Scientist: The starting design is an 88-residue minibinder against the ribonuclease VapC from Opitutaceae.

Target: MLFDSEFIIRLAGQGGKPWQRRALAFIDANLDAPLYTSRICWTEFAEGCDSPAEVAAALDMFTVLEIDERVAWHASRIGRLLKGRGLHIGDNDIWIAATALAHALPLVSNNAKHFTRVPGLELRAY

Binder: MSAFEAFLRRAERRREEFFEELEERGELDEEITELVRELMERNEDPAESIMTRFRESGGSLTREDIEDEADNFFYFILIKVKRRRRAR

Co-folded model of the target and the binder:
């Protein structure tokens, strides 16, 4: 499963205690699943950190997926489709969705408004 | 200051309860004990986190806030322990 930035921020406790507990409960219900996030989500989380070591400690259960040519291809297809339909989801969200599609992973996110605009993306709420 | 000391003692008691709970579940062994100790030494101790929040709030944290913070920290450790065991 691929987790968005808001999930990671909430898991770290920065979104308040009730949201942290919900994030923890979601992981506890999915103990056998490998945990992924994107380098984009890493970057967004890092905005609130003072060092790369702090980021690494916070994300120690996650494998960070990089932006490579395959991810970039998916991002281009999403961008072309949305532009043709007059729809918008922020640039970072395009890259997060592209990472999930390139790796055939469900995306864990509560931002259904934006991510349901991406065809073929399996979205899971928490 | 006595409120602050009460807060630290409560965090330490929650830590002891966490180890007791692991032992009752049959999940406590030397490897898991070392993992939990290592995680606490990385400044992931709930007392240190709660102390920071107490200072930032101007000393306005309630007893329930203290309990909730400690509970989430130990739940996080429990999840890490469960995942490490499944990876074996």
């Amino acid at each position: 499963m691929l987790f968005d930035s808001e999930f990671i921020i909430r898991l770290a406790g920065q979104g308040g205690k009730p949201w942290q507990r919900r994030a923890l409960a979601f992981i506890d219900a999915n103990l056998d699943a490998p945990l992924y996030t994107s380098r984009i989500c890493w970057t967004e989380f890092a905005e609130g950190c003072d060092s790369p070591a702090e980021v690494a400690a916070a994300l120690d259960m996650f494998t960070v997926l990089e932006i490579d040519e395959r991810v970039a291809w998916h991002a281009s297809r999403i961008g072309r489709l949305l532009k043709g339909r007059g729809l918008h989801i922020g640039d970072n969200d395009i890259w997060i969705a592209a990472t999930a599609l390139a790796h055939a992973l469900p995306l864990v996110s509560n931002n259904a408004k934006h991510f349901t605009r991406v065809p073929g993306l399996e979205l899971r709420a928490y | 200051m006595s409120a602050f000391e009460a807060f630290l003692r409560r965090a330490e008691r929650r830590r002891e309860e966490f180890f007791e709970e692991l032992e009752e579940r049959g999940e406590l062994d030397e490897e898991i004990t070392e993992l939990v100790r290592e995680l606490m030494e990385r400044n992931e101790d709930p007392a240190e986190s709660i102390m920071t929040r107490f200072r930032e709030s101007g000393g306005s944290l309630t007893r329930e806030d203290i309990e909730d913070e400690a509970d989430n920290f130990f739940y996080f450790i429990l999840i890490k322990v469960k995942r490490r065991r499944r990876a074996r």

How does it sit?

Colleague: It binds through helix 3 in the model. Binder Tyr75, Phe76 and Ile79 gather around target Leu24, with Asn72 hydrogen-bonding at one end and Lys80, Lys82, Arg83 and Arg86 making polar contacts at the other. All structures and effects on binding here are computed predictions, not measurements.

Scientist: Binder Glu69 grazes target Lys17, while Arg86 lies against Leu31 and pairs with Asp32. Does E69I/R86Q enhance affinity?

Colleague: No, predicted affinity is diminished, and no reliable pose emerges. Losing the charge pair may contribute, but the edits can't be separated.

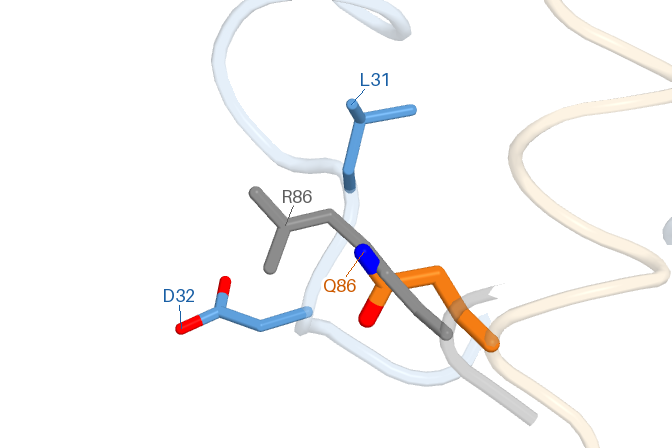
R86Q near target Leu31 and Asp32, with the old side chain gray, the new one orange and target residues blue. Each close-up shows one of several predicted models, with close polar atoms joined by dashes; the description keeps to bonds found in a majority of the models.

Scientist: E69Y/I79G/R86K changes those positions plus Ile79, which rests on target Leu24 and Asp28. Would it outcompete the baseline?

Colleague: It would be expected to lose, and its placement is uncertain. Glycine removes a packing side chain and tends to destabilize helices, making it a suspect.

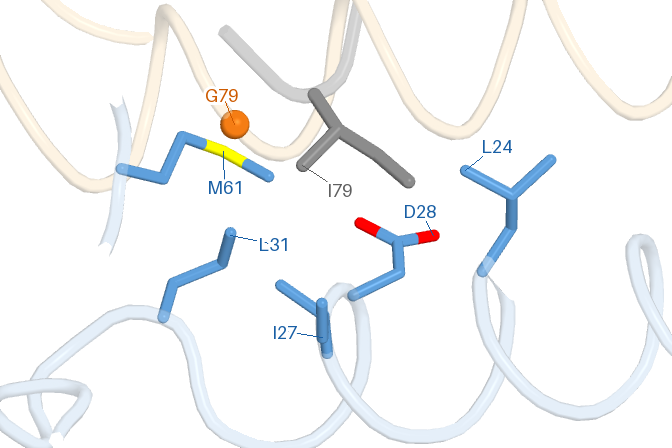
I79G, overlaid on the earlier pose, near target Leu24, Ile27 and Asp28.

Scientist: Binder Asp65 has no steady partner; Lys80 pairs with target Asp60 and touches Met61. Does D65L/K80H improve or worsen binding?

Colleague: It worsens predicted binding, leaving no dependable pose. Histidine, shorter and mostly neutral, probably replaces that salt bridge poorly.

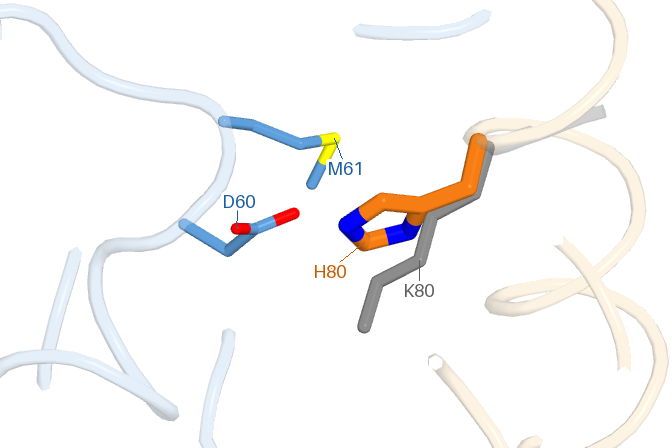
K80H near target Asp60 and Met61.

Scientist: In helix 2, neither Arg37 nor Ile50 steadily touches the target. With R37D/I50L, would the binder hold on more firmly?

Colleague: Yes, far more firmly in the prediction, so this becomes the baseline. Leu50 packs on target Gly13 and Gln14, binder Pro46 reaches Glu54 and Ala57, and Arg53 hydrogen-bonds to the Gly48 backbone. Helix 2 apparently becomes a second binding surface. Asp37 makes no steady contact, though an indirect contribution remains possible.

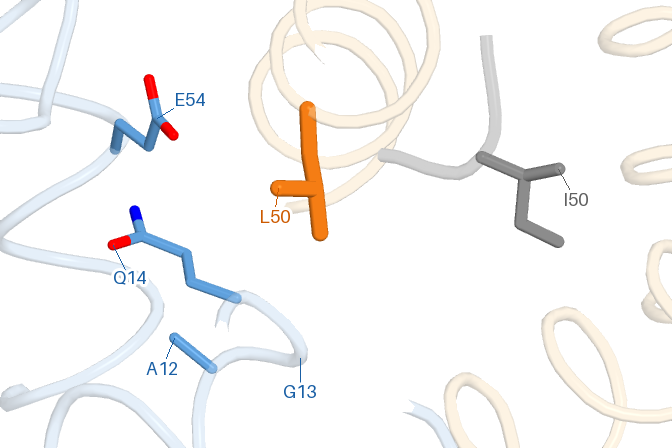
I50L, with the old binder overlaid on the new pose, near target Gly13, Gln14 and Glu54.

Scientist: Binder Asn72 hydrogen-bonds to target Gln20, Arg21 and the Lys17 backbone; Tyr75 touches Leu24 and bonds to Asp28. Does N72L/Y75W retain, exceed or fall short of baseline binding?

Colleague: It falls far short in the model. Trp75 keeps the Asp28 bond, but Leu72 only packs, and helix 2 loses contacts. Leucine's inability to form side-chain hydrogen bonds is a likely cause.

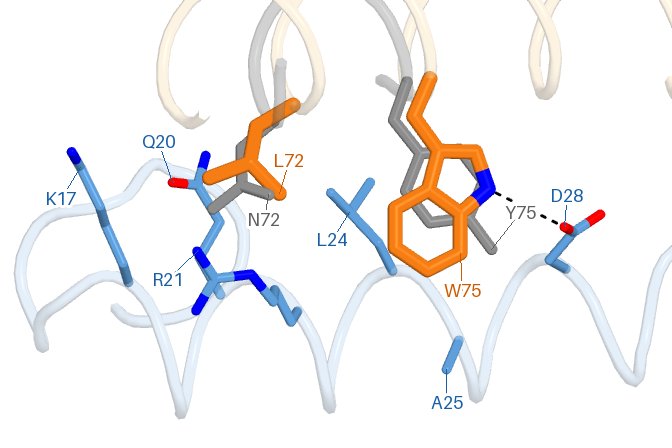
N72L/Y75W near target Lys17, Gln20, Arg21, Leu24 and Asp28.

Scientist: Binder Glu69 now rests on target Lys17, beside Asn72's bonds. True or false: E69Y/N72L strengthens binding.

Colleague: False; predicted binding gets much weaker, with no trustworthy pose. N72L again accompanies a large drop, which points toward those bonds.

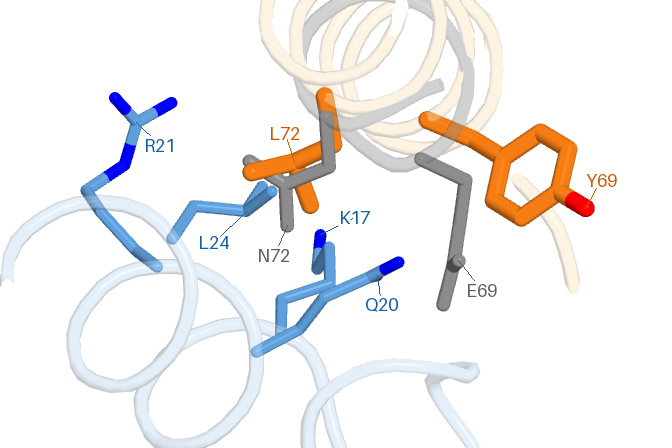
E69Y/N72L near target Lys17, Gln20 and Arg21.

Scientist: Binder Asp65 now pairs with target Lys17, and Ile79 touches Leu24, Asp28 and Met61. Does D65H/I79V show enhanced affinity?

Colleague: No, computed affinity is greatly diminished. His65 only brushes Lys17, Val79 gains Ile27 but loses Leu24 and Met61, and binder Leu50 disengages. Both the lost charge and the shorter side chain could matter.

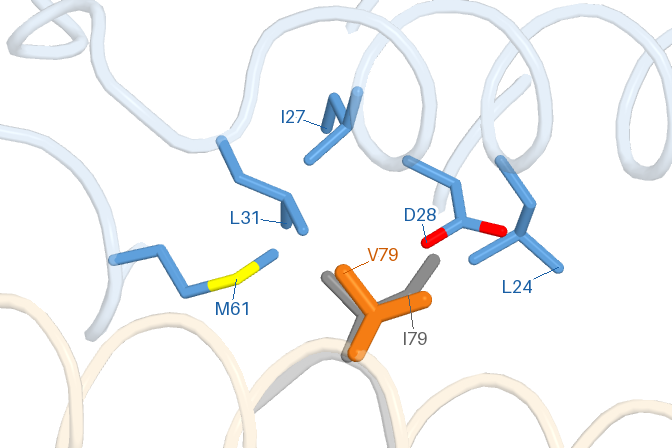
I79V near target Leu24, Ile27, Asp28 and Met61.

Scientist: Binder Arg53 bonds to target Gly48, Asp50 and Glu54; Phe76 nestles among Leu11, Leu24, Ala58 and Met61. Would R53L/F76A outcompete the baseline?

Colleague: It is predicted to lose heavily, without a settled pose. Alanine presumably leaves the hydrophobic patch unfilled, while leucine cannot complement the acidic one.

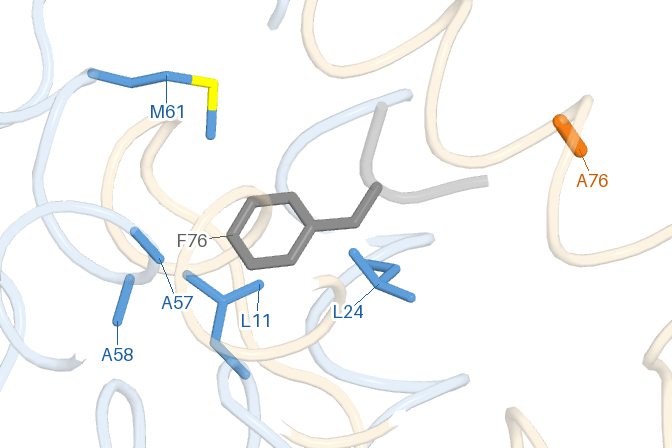
F76A, overlaid on the earlier pose, near target Leu11, Leu24, Ala58 and Met61.

Scientist: L50F/R53L/N72V changes the contacts with target Gly13 and Gln14, that acidic patch, and Lys17, Gln20 and Arg21. Better or worse?

Colleague: Worse, by prediction. Phe50 and Leu53 have no steady partners, and Val72 packs without hydrogen bonds. The contacts don't explain why the drop is smaller than with N72L.

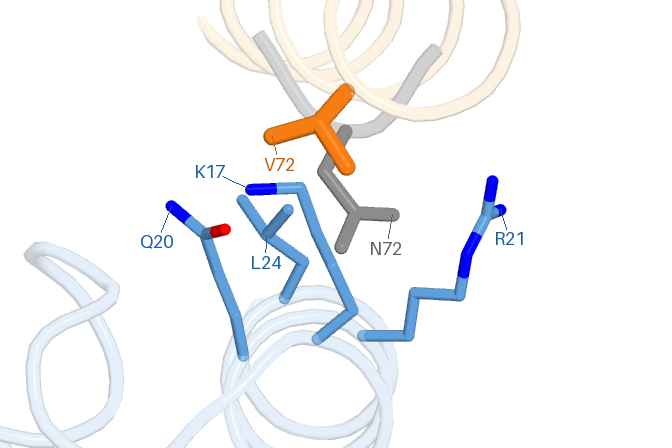
N72V near target Lys17, Gln20 and Arg21.

Scientist: L50E/D65S/K80V replaces the leucine on target Gly13 and Gln14 and the partners of Lys17 and Asp60. Would it grip more firmly?

Colleague: No, much less firmly in the model. Glu50 and Ser65 lack steady contacts, and Val80 keeps only Met61. Binder Glu69 and Arg42 take over the salt bridges, apparently without compensating, perhaps because helix 2 loses much of its packing.

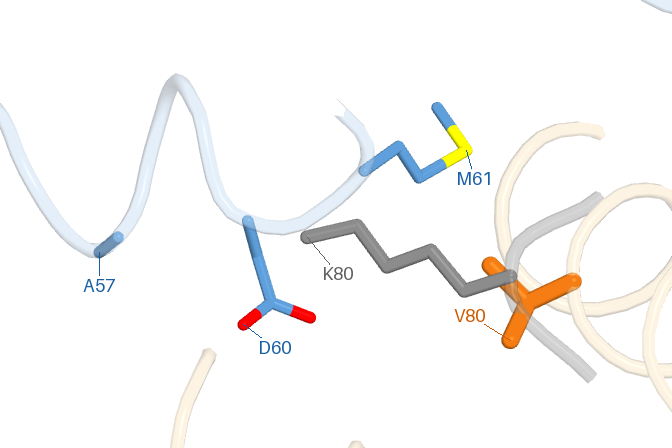
K80V near target Ala57, Asp60 and Met61.

Scientist: Binder Thr52 has no steady contact, while Asp68 and Glu69 rest on target Lys17. Does T52R/D68E/E69Y retain, exceed or fall short of baseline binding?

Colleague: It exceeds it in the prediction and becomes the baseline. The longer Glu68 forms a salt bridge with Lys17, while Tyr69 packs on Gly16 and Lys17 and bonds to the Lys17 backbone. Arg52 has no steady partner. Enclosing that lysine probably helps, and E69Y's earlier setbacks may reflect its companion edits.

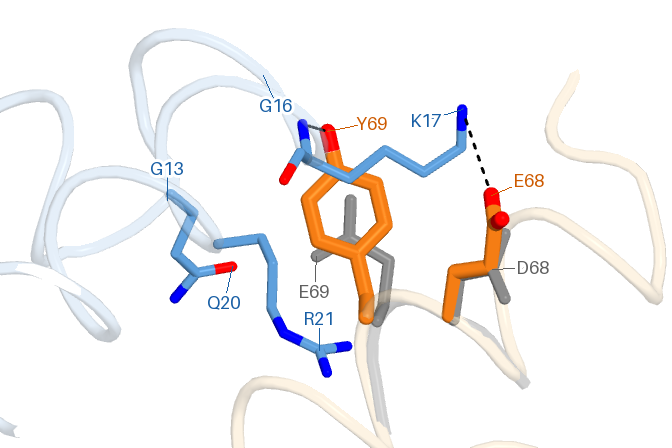
D68E/E69Y near target Gly16 and Lys17.

Scientist: Binder Met40 makes no steady contact; Asn72 still bonds to target Lys17 and Gln20. True or false: M40L/N72L strengthens binding.

Colleague: False; modelled binding gets much weaker. Leu40 stays out of contact, Leu72 packs without those bonds, and binder Leu50 leaves Gly13 and Gln14. Asparagine may help position the whole binder.

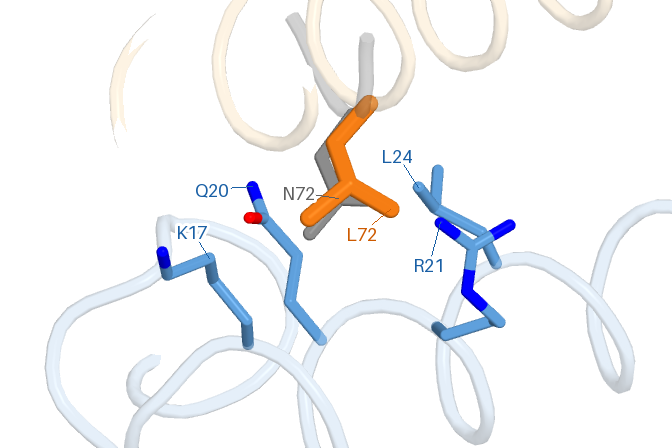
N72L near target Lys17, Gln20 and Arg21.

Scientist: D65E/N72L changes that asparagine along with the aspartate paired with target Lys17. Is affinity enhanced?

Colleague: No, predicted affinity is sharply diminished. The pose shifts, Glu65 hardly reaches Lys17, and Leu72 again only packs. N72L is never alone, but it is the common thread in these large drops.

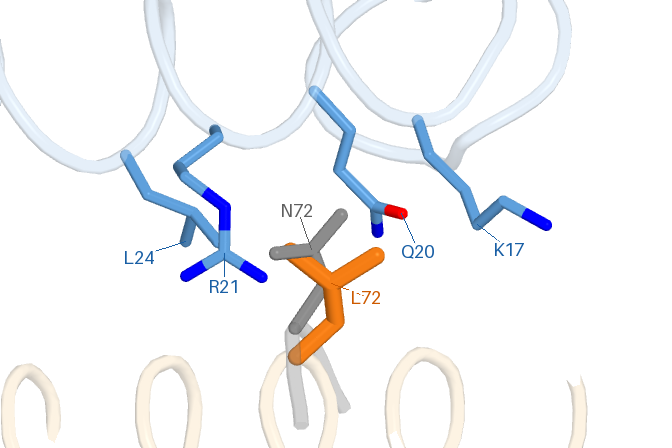
N72L beside target Lys17, Gln20, Arg21 and Leu24.

Scientist: Binder Asp45 has no steady partner, and Pro46 touches target Glu54 and Ala57. Would D45P/P46I outcompete the baseline?

Colleague: Yes, the model suggests it would, and both edits carry forward. Pro45 takes over Glu54, Ile46 covers Ala57 and Ala58, and binder Arg52 reaches Asp50, although Arg53 loses its salt bridges. Isoleucine plausibly suits the small alanines, and removing a negative charge near Glu54 may help too.

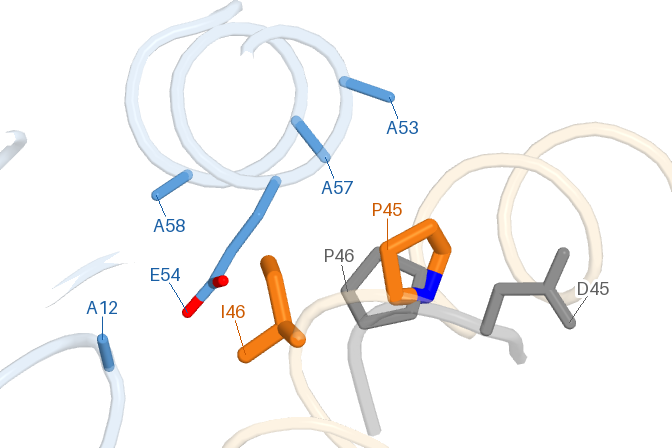
D45P/P46I near target Glu54, Ala57 and Ala58.

Scientist: Binder Leu50 sits on target Gly13 and Gln14, and Phe76 on Leu11, Leu24 and Met61. Does L50F/F76M improve or worsen binding?

Colleague: It worsens computed binding. Phe50 keeps both partners, but Met76 holds only Leu24, and binder Ser49 loses hydrogen bonds to Asp50 and Glu54. Methionine seems to cover the hydrophobic patch less fully than a ring.

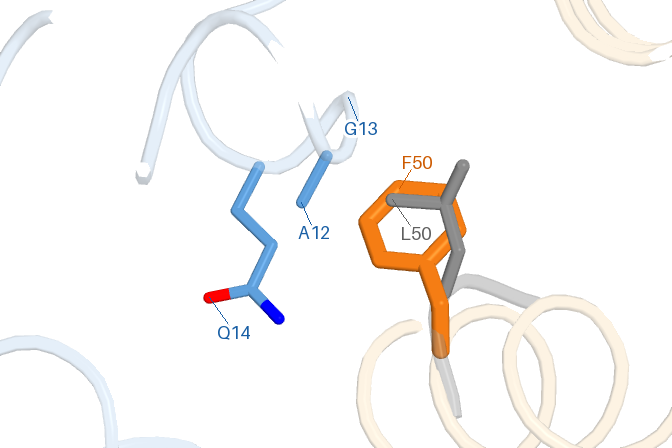
L50F near target Ala12, Gly13 and Gln14.

Scientist: Binder Ile79 touches target Leu24, Ile27, Asp28 and Met61; Arg83 bonds to the backbone of Asn30, Leu31 and Ala33. Would I79L/R83A hold more firmly?

Colleague: No, about as firmly in the prediction, so the baseline stays. Leu79 keeps all but Met61, Ala83 only skims Leu31 and Met61, and binder Arg86 loses Leu31 and Asp32. That end of the helix may be dispensable here, unless leucine offsets the loss.

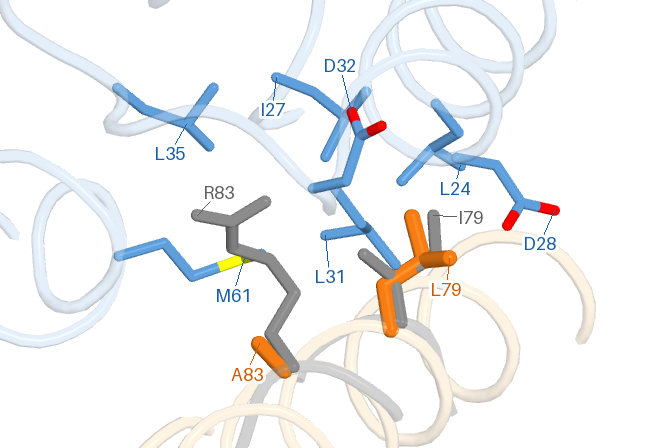
I79L/R83A near target Leu24, Ile27, Asp28, Leu31 and Met61.

Scientist: Binder Pro45 rests on target Glu54, and Asn72 bonds to Lys17, Gln20 and Arg21. Does P45S/N72K retain, exceed or fall short of baseline binding?

Colleague: It is predicted to fall far short. Ser45 hydrogen-bonds to Glu54, but Lys72 merely packs on Trp19, Arg21 and Leu24. A long, positive side chain probably suits this basic site poorly; like leucine and valine, it fails to reproduce asparagine's bonds.

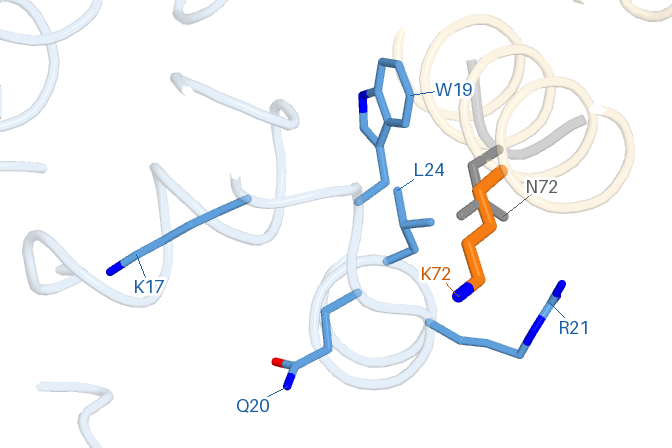
N72K near target Lys17, Trp19, Gln20 and Arg21.

Scientist: Binder Tyr69 engages target Gly16 and Lys17, and Phe76 spans Leu11, Leu24 and Met61. True or false: Y69W/F76M strengthens binding.

Colleague: False; modelled binding gets weaker. Trp69 still touches Lys17 but loses Gly16 and the backbone bond, which probably needs tyrosine's hydroxyl. Met76 again keeps only Leu24, so either edit could contribute.

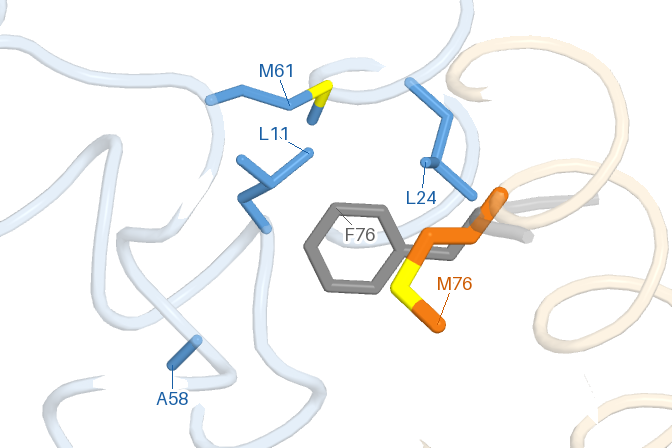
F76M near target Leu11, Leu24 and Met61.

Scientist: Which design comes out best overall?

Colleague: The one carrying R37D/D45P/P46I/I50L/T52R/D68E/E69Y. It is predicted to bind far better than the start, with a confidently modelled interface.

Final binder: MSAFEAFLRRAERRREEFFEELEERGELDEEITELVDELMERNEPIAESLMRRFRESGGSLTREDIEEYADNFFYFILIKVKRRRRAR

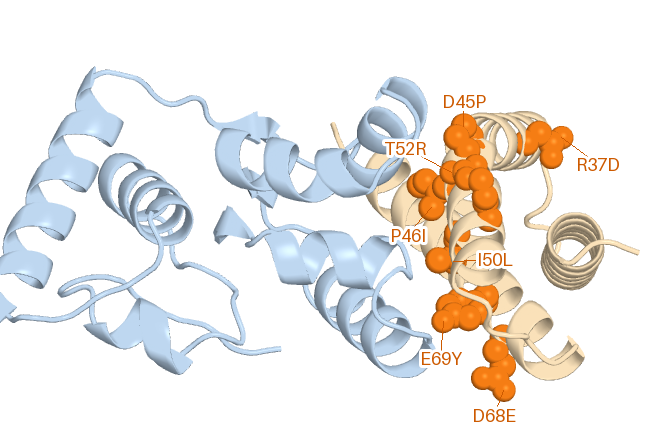
The final complex, with the target pale blue, the binder pale orange and side chains that differ from the start as orange spheres.

Scientist: What does this target want from a binder?

Colleague: The predictions favor two engaged helices, though edits always came in groups, so individual roles are inferred. On binder helix 3, they favor Asn72 for hydrogen bonds, Tyr75, Phe76 and isoleucine or leucine at 79 around target Leu24, and Lys80 opposite Asp60. Target Lys17 is best surrounded by binder Asp65, Glu68 and Tyr69.

On helix 2, they favor nonpolar Pro45, Ile46 and Leu50 against the target's Glu54, Ala57, Ala58, Gly13 and Gln14, with binder Ser49, Arg52 and Arg53 supplying polar contacts around target Gly48, Asp50 and Glu54. Binder Arg83 and Arg86 look less critical. The predictions argue against hydrophobic or positive residues at 72, giving up the ring at 76, shrinking 79, and removing the charges at 65 and 80.